Designing a minibinder for a helix-turn-helix protein

The surface this binder covers is mostly helical. It runs from a hydrophobic stretch bearing an isoleucine and a cysteine, through a short loop, to a valine, and takes in a separate helix with two tyrosines. The target is a helix-turn-helix domain-containing protein from the FCB group of bacteria, and the 85-residue binder meets it mainly with helices 1 and 3. All structures and binding outcomes here are computed, not measured.

Target sequence: MNHLEHPDSIDGIIKEVSAKNTHVLCREVMSITDTMDVLRAKWNVEILTAIICGQTRFKDILAVVKGISENVLSDRLRQLADDRLIDKQECYGYPPRVEYRLTEHGKQLYGIVYQMTEWGVEHRRIMLG

Starting binder: MKLTKKEKQEKENAKIFTEMMLRPEKFLDIFSVEELRELLKIAFEMVMNDKIRKGGMKILKGAKFKTKKDYKKFLEELKEVVKEN

Predicted structure:
């Protein structure tokens, strides 16, 4: 509970936004929304998981992510790269080929997904028990 | 480019590991829920630790997935990579 353990910090943000205008408040809140948009976007977590598990080329990712079309996968990979969660790399070889890997930023996001999964498993156990 | 027999096996192994992570319910005949959670944890550790990733990918590339014993061996070998790093 990092930011909630510092209520003065949250209060300071709210006071600063109130002293400026509503646009600044919306921007601060939107960083939370930006995170959730990435995590809730259809196929993003599955694409990242595939890459981690060794599916580093477009066709290989396409084959394991069920239900995704070529056009949608292309757009998602572009968006993930624009968000700096993956890198598109040219592999040294013949013929040259493109491979995807997680950036350090992408690894941090995946770590959050793992922690959410662990919490969700415990949550389900508590609800059933 | 034409894939060697070894490269085809390595691609199939990566596909199987990806399926374990994306659709773990398909593997309940082989693994307990706790073993699937261990696999998920190891996959996460491979993300965060390059030595674990290199060792884990080496185990994956050499794995066989023909029998339930093969799958269990894979998990145990991954656990050993984690313990060593």

Each step makes substitutions in the working design, the best binder so far, and is compared with it.

Step 1. What do K41I and F44V do to binding? Prediction: decline, and a large one. In helix 3, the binder's Lys41 rests against the target's Tyr114, while Phe44 covers Gly111 and Tyr114. With both replaced, no reliable bound arrangement emerges. Short, branched side chains may fail to reach this patch, though the two effects can't be separated.

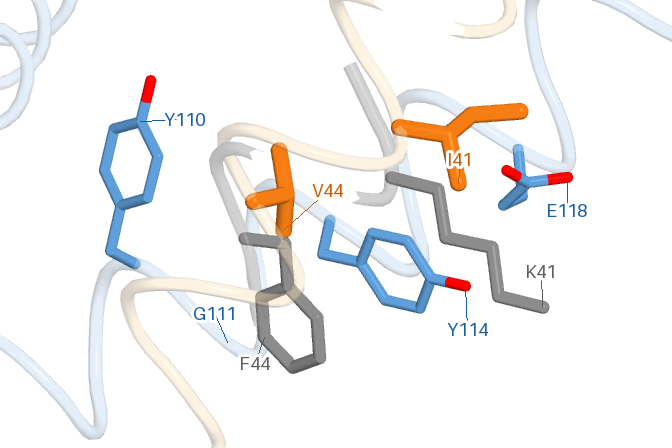
K41I and F44V near the target's Tyr110, Gly111, Tyr114 and Glu118, with old side chains gray, new ones orange and target residues blue. These views use one predicted model apiece and draw its polar contacts as dashes; the description keeps to bonds found in a majority of the models.

Step 2. With M48W, would the binder hold the target more firmly? Prediction: no, far less firmly. The binder's Met48, in helix 3, only grazes the target's Lys107, and the variant finds no convincing placement. A rigid tryptophan may be too bulky here, but there are no new contacts to confirm that.

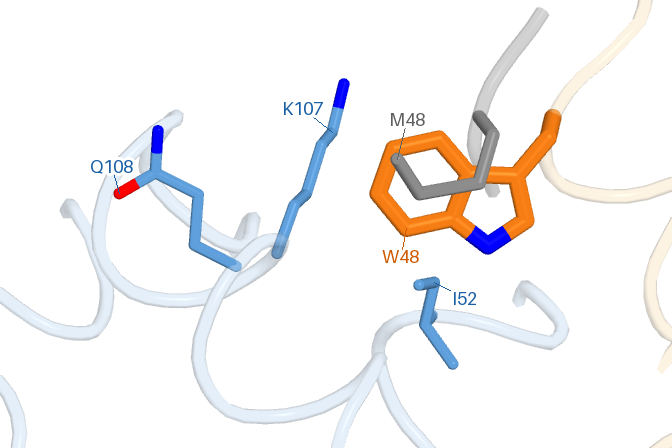
M48W beside the target's Ile52, Lys107 and Gln108.

Step 3. Do K41M and R53L enhance binding? Prediction: no, they reduce it sharply. The binder gives up Lys41, which lies against the target's Tyr114, and Arg53 in helix 4, which hydrogen bonds to the backbone of the target's Ile52. Both charges give way to hydrophobic groups, and the docking becomes uncertain. Either substitution could be responsible.

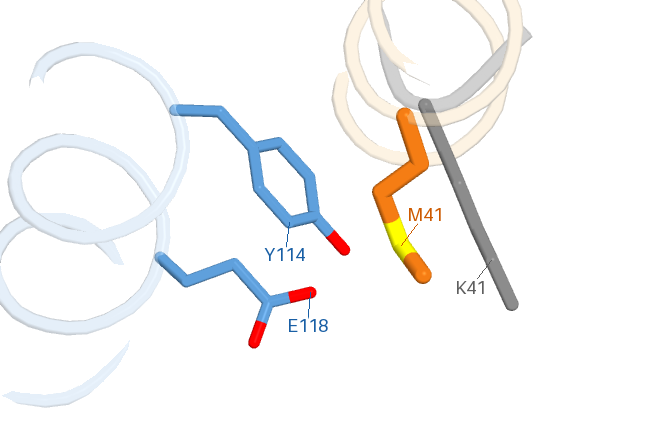
K41M with the target's Tyr114 and Glu118.

Step 4. What verdict sums up the effect of F17S with R53L? Prediction: decline, a steep one. The binder's Phe17, in helix 1, sits against the target's Cys53, and serine offers little of that nonpolar surface. Arg53 again loses its hydrogen-bonding group. No dependable complex results, and the blame can't be divided.

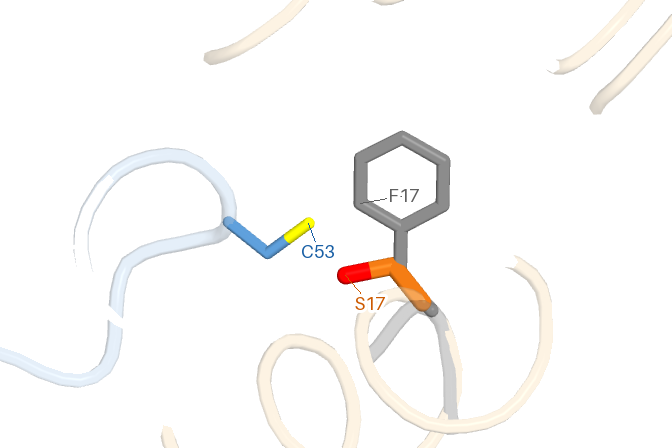
F17S next to the target's Cys53.

Step 5. Would R53N give a firmer hold? Prediction: no, about as firm as before. The binder's Arg53 reaches the backbone of the target's Ile52, whereas the shorter asparagine makes no lasting contact. That hydrogen bond seems dispensable, so its loss alone is unlikely to explain the previous two steps. The starting binder remains the working design.

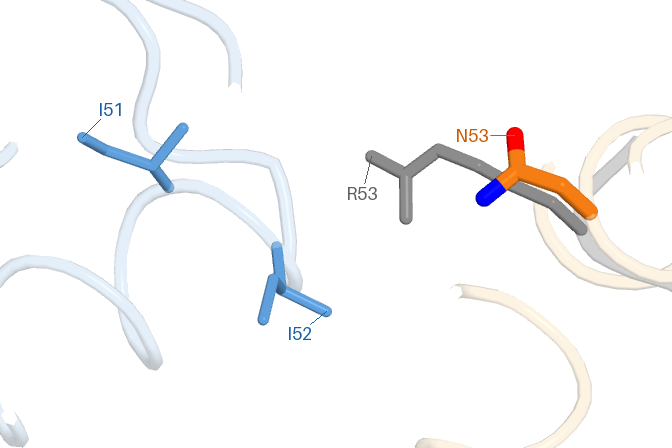
R53N near the target's Ile51 and Ile52.

Step 6. Does M21Y enhance binding? Prediction: no, it reduces binding. The binder's Met21, in helix 1, nestles against the target's Thr49 and Cys53, and tyrosine touches the same residues. The contacts don't explain the drop, though a flexible methionine may fit better than a stiff ring with a polar tip.

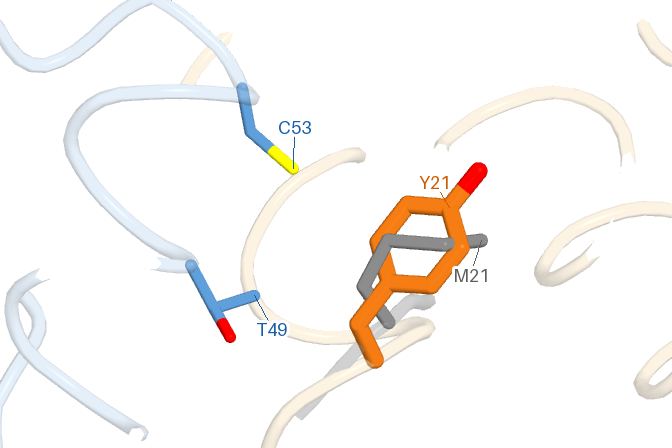
M21Y against the target's Thr49 and Cys53.

Step 7. How does M21Q affect binding? Prediction: decline. Glutamine keeps the target's Thr49 but loses Cys53, and the binder's nearby Thr18 loses both its hydrogen bond and its packing with the target's Gln55. Glutamine is about as long as methionine, which suggests that nonpolar character matters here.

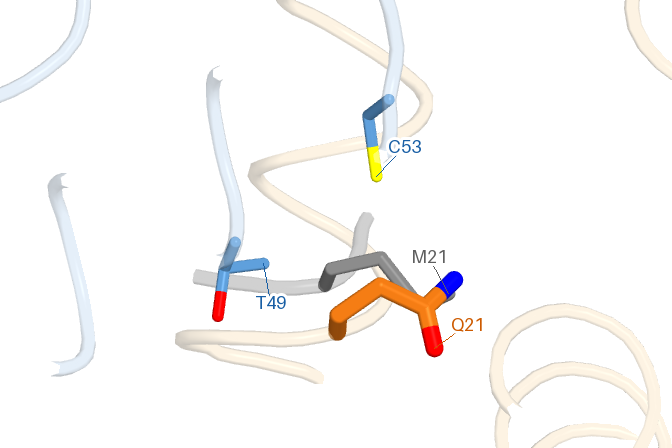
M21Q with the target's Thr49 and Cys53.

Step 8. Given A43P and F44H, would the binder grip more firmly? Prediction: yes, more firmly. In helix 3, the binder's Ala43 has no stable partner, but Pro43 meets the target's Tyr110. His44 keeps the target's Tyr114, without Phe44's contact to Gly111, and the binder's Leu40 eases off Tyr114. Proline often sits well against aromatic rings, which may help, although neither substitution is tested alone. Both enter the working design.

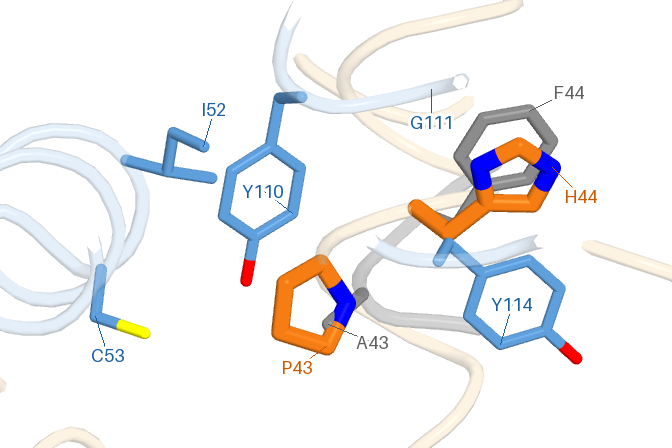
A43P and F44H among the target's Ile52, Cys53, Tyr110, Gly111 and Tyr114.

Step 9. Do M1E and F17R strengthen binding? Prediction: no, they weaken it greatly. The binder's Met1, at the start of the chain, brushes the target's Pro95 and Arg97, and glutamate loses that touch. Arg17 only skims the target's Cys53 and Gln55, and the binder's Thr18 stops packing against Gln55. Putting a charge where Phe17 covered the cysteine is a plausible but unproven cause.

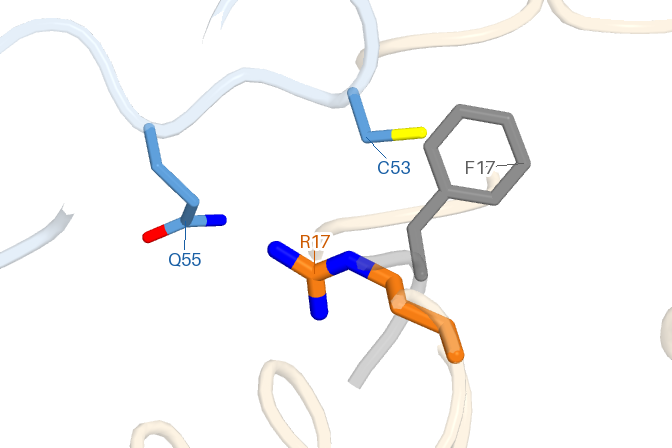
F17R beside the target's Cys53 and Gln55.

Step 10. What is the effect of E7Q on binding? Prediction: none. Neither glutamate nor glutamine at this position in the binder's helix 1 engages the target consistently, so the charge appears to matter little. The working design keeps Glu7.

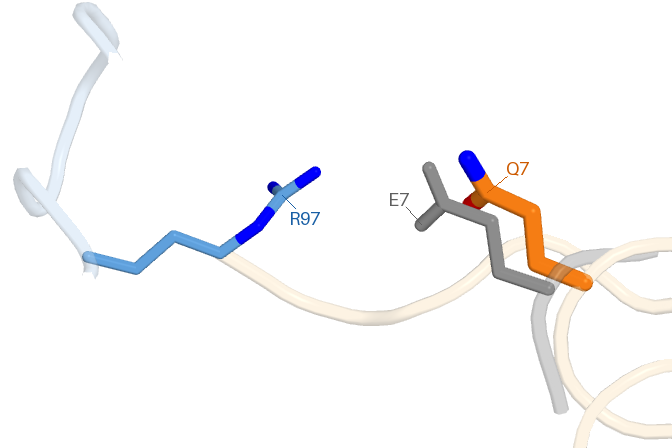
E7Q near the target's Arg97.

Step 11. Would K15Y and V47M tighten the hold? Prediction: no, they loosen it. In the binder's helix 1, Lys15 lightly touches the target's Gln55 and Val64, while Tyr15 settles against Val64. In helix 3, Met47 retains Val47's target partners, Ile52, Lys107 and Tyr110, but the binder's Pro43 loses Tyr110. The longer methionine may crowd its neighbor, though Tyr15 could also contribute.

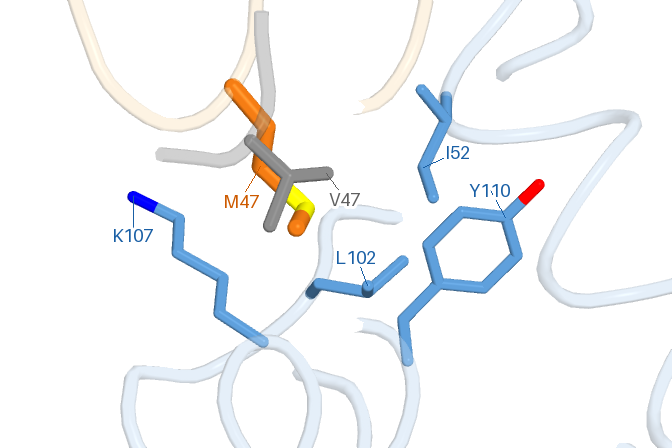
V47M among the target's Ile52, Leu102, Lys107 and Tyr110.

Step 12. Does R23K improve binding? Prediction: no, it reduces binding. The binder's Arg23, in the loop after helix 1, hydrogen bonds to the backbone of the target's Val64. Lysine loses that bond and lies against the target's Lys66. The charge is unchanged, so arginine's reach and hydrogen-bonding geometry probably matter.

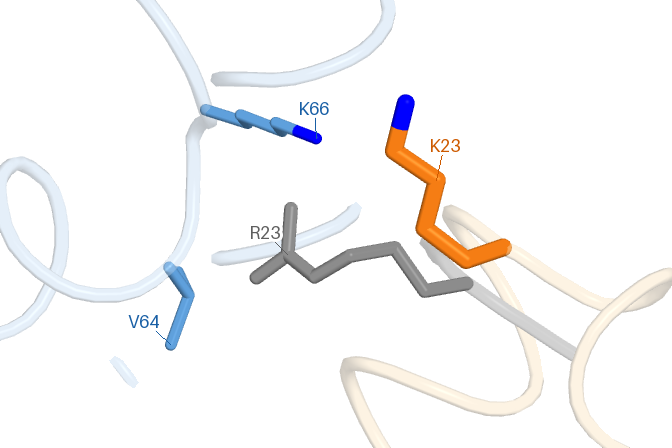
R23K with the target's Val64 and Lys66.

Step 13. Which word describes what A14K does to binding? Prediction: improvement. The binder's Ala14, in helix 1, touches the target's Gly54 and makes a backbone hydrogen bond with Gln55. Lysine does the same, so the contacts leave the gain unexplained. Lys14 joins Pro43 and His44 in the working design.

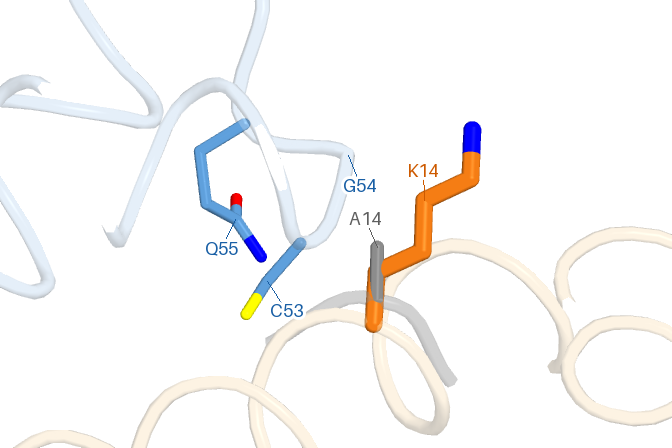
A14K beside the target's Cys53, Gly54 and Gln55.

Step 14. Carrying M21K and R23K, would the binder hold on more firmly? Prediction: no, much less firmly. The binder's Met21 covers the target's Thr49 and Cys53, and Arg23 bonds to the Val64 backbone. With lysines at both positions, the binder has no clear seat. R23K is unfavorable alone, and a charge at position 21 probably adds to the damage.

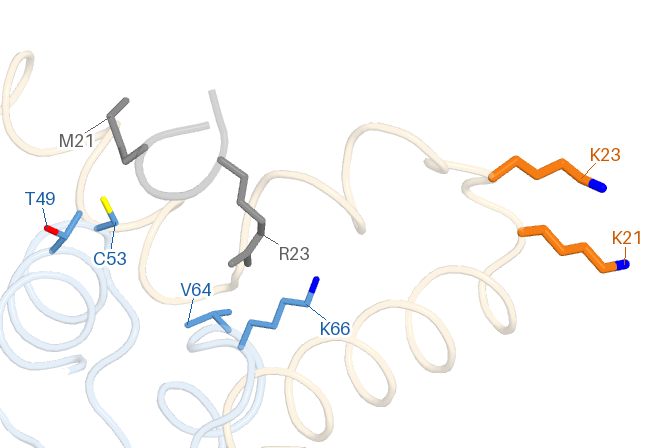
M21K and R23K, laid onto the earlier design's pose, with the target's Thr49, Cys53, Val64 and Lys66.

Step 15. Do F17Q and L40V enhance binding? Prediction: no, they reduce it substantially. Like Phe17, the binder's Gln17 reaches the target's Cys53. In helix 3, valine gives up Leu40's faint touch on the target's Tyr114. These small contact changes hardly account for the fall, though a polar amide may be a poor cover for cysteine.

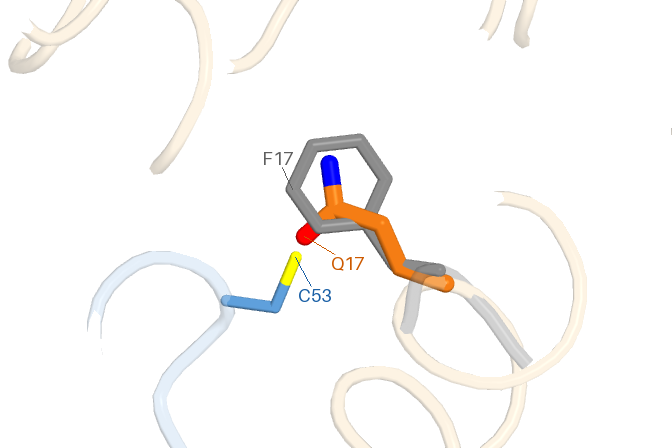
F17Q against the target's Cys53.

Step 16. What follows for binding from V47W? Prediction: decline, by a wide margin. Tryptophan keeps Val47's contacts with the target's Ile52 and Lys107, adding Leu102 and a backbone hydrogen bond with Lys107. The binder's Pro43 also picks up the target's Ile52. Added contact need not mean a better fit, and the large ring may force helix 3 into a less favorable position.

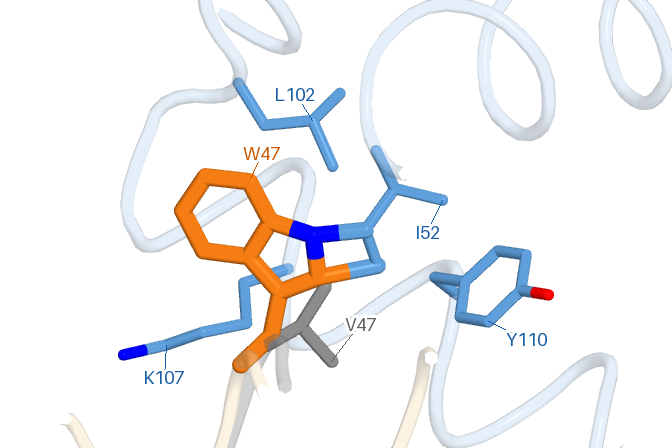
V47W among the target's Ile52, Leu102, Lys107 and Tyr110.

Step 17. Would F17Y make the hold firmer? Prediction: no, far weaker. The binder's Tyr17 lies against the target's Cys53 just as Phe17 does, so the contacts offer no explanation. The only addition is a hydroxyl, suggesting that the site has little tolerance for a polar group. That fits the serine, arginine and glutamine variants, although each carries a second substitution.

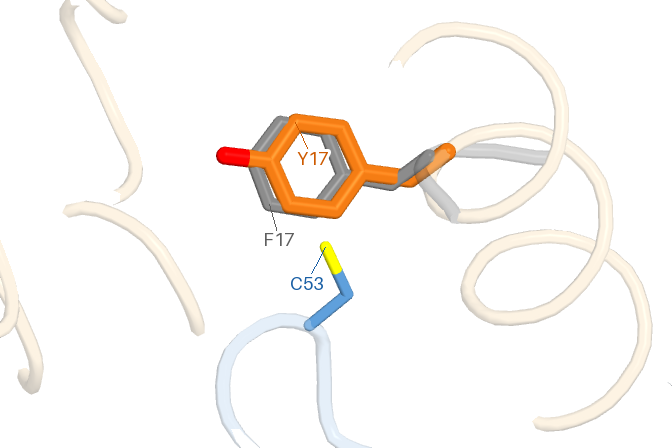
F17Y next to the target's Cys53.

Step 18. Does L22F enhance binding? Prediction: no, it reduces binding. The binder's Leu22, in helix 1, rests on the target's Glu46 and Thr49, and phenylalanine adds Val64 and Val65. Meanwhile the binder's Thr18 stops packing against Gln55, Met21 leaves Cys53, and Arg23 loses its bond to Val64. The bigger ring seems to pry its neighbors off the target.

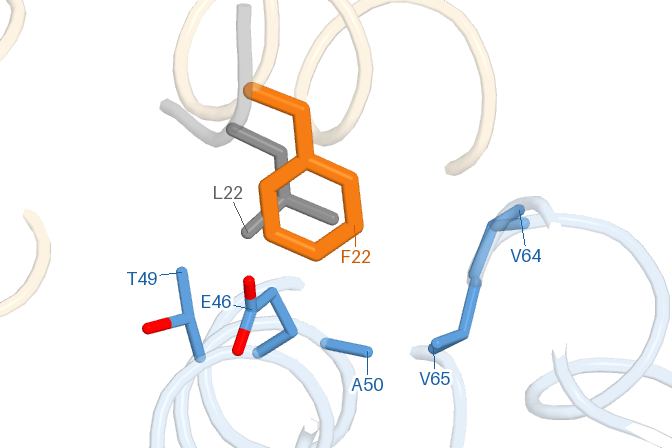
L22F with the target's Glu46, Thr49, Ala50, Val64 and Val65.

Step 19. What verdict captures the change in binding with H44Y? Prediction: none. In the working design, the binder's His44 now lies across the target's Gly111 as well as Tyr114, and tyrosine does likewise. Glycine leaves room for a flat ring, and apparently either will serve. His44 stays.

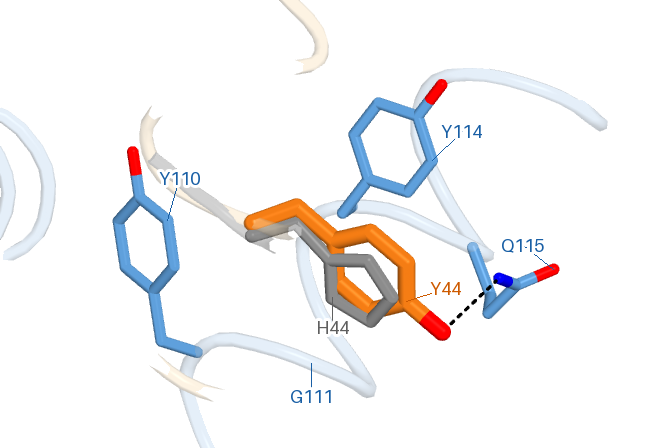
H44Y near the target's Tyr110, Gly111, Tyr114 and Gln115.

The best design overall comes from step 13 and carries A14K, A43P and F44H. It is predicted to bind far better than the starting binder, with a well-defined modelled interface.

Final binder: MKLTKKEKQEKENKKIFTEMMLRPEKFLDIFSVEELRELLKIPHEMVMNDKIRKGGMKILKGAKFKTKKDYKKFLEELKEVVKEN

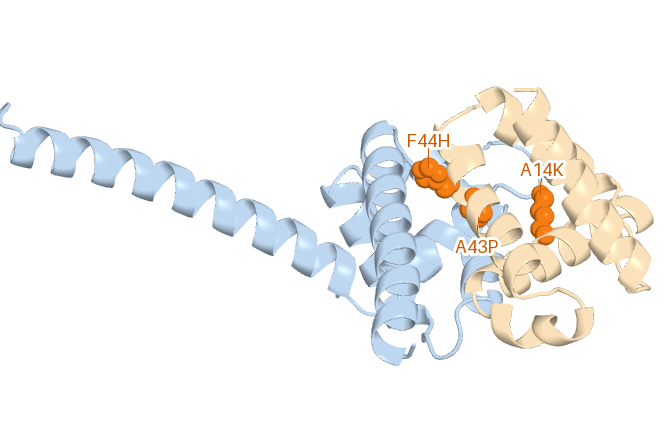
The whole final complex, with the target pale blue, the binder pale orange and side chains that differ from the start as orange spheres.

So what does this target want? Along the binder's helix 1, the predictions favor nonpolar side chains of the right size: Phe17 on the target's Cys53, Met21 on Thr49 and Cys53, and Leu22 on Glu46 and Thr49. They favor lysine over alanine at position 14, and arginine over lysine at 23, where it bonds to the target's Val64 backbone. The binder's Thr18 hydrogen bonds to Gln55 and its Lys11 forms a salt bridge with Asp60, though neither is varied.

Along helix 3, the predictions favor Pro43 against the target's Tyr110, together with histidine or tyrosine at 44 over Gly111 and Tyr114, and a compact Val47 against Ile52 and Lys107. The binder's Arg37 and Lys41 extend this patch to the target's Val121 and Tyr114, and both variants lacking Lys41 fare poorly, albeit with other substitutions present. The predictions disfavor polar or charged groups at binder positions 17 and 21, and bulky rings at 22, 47 and 48, even where they touch more of the target.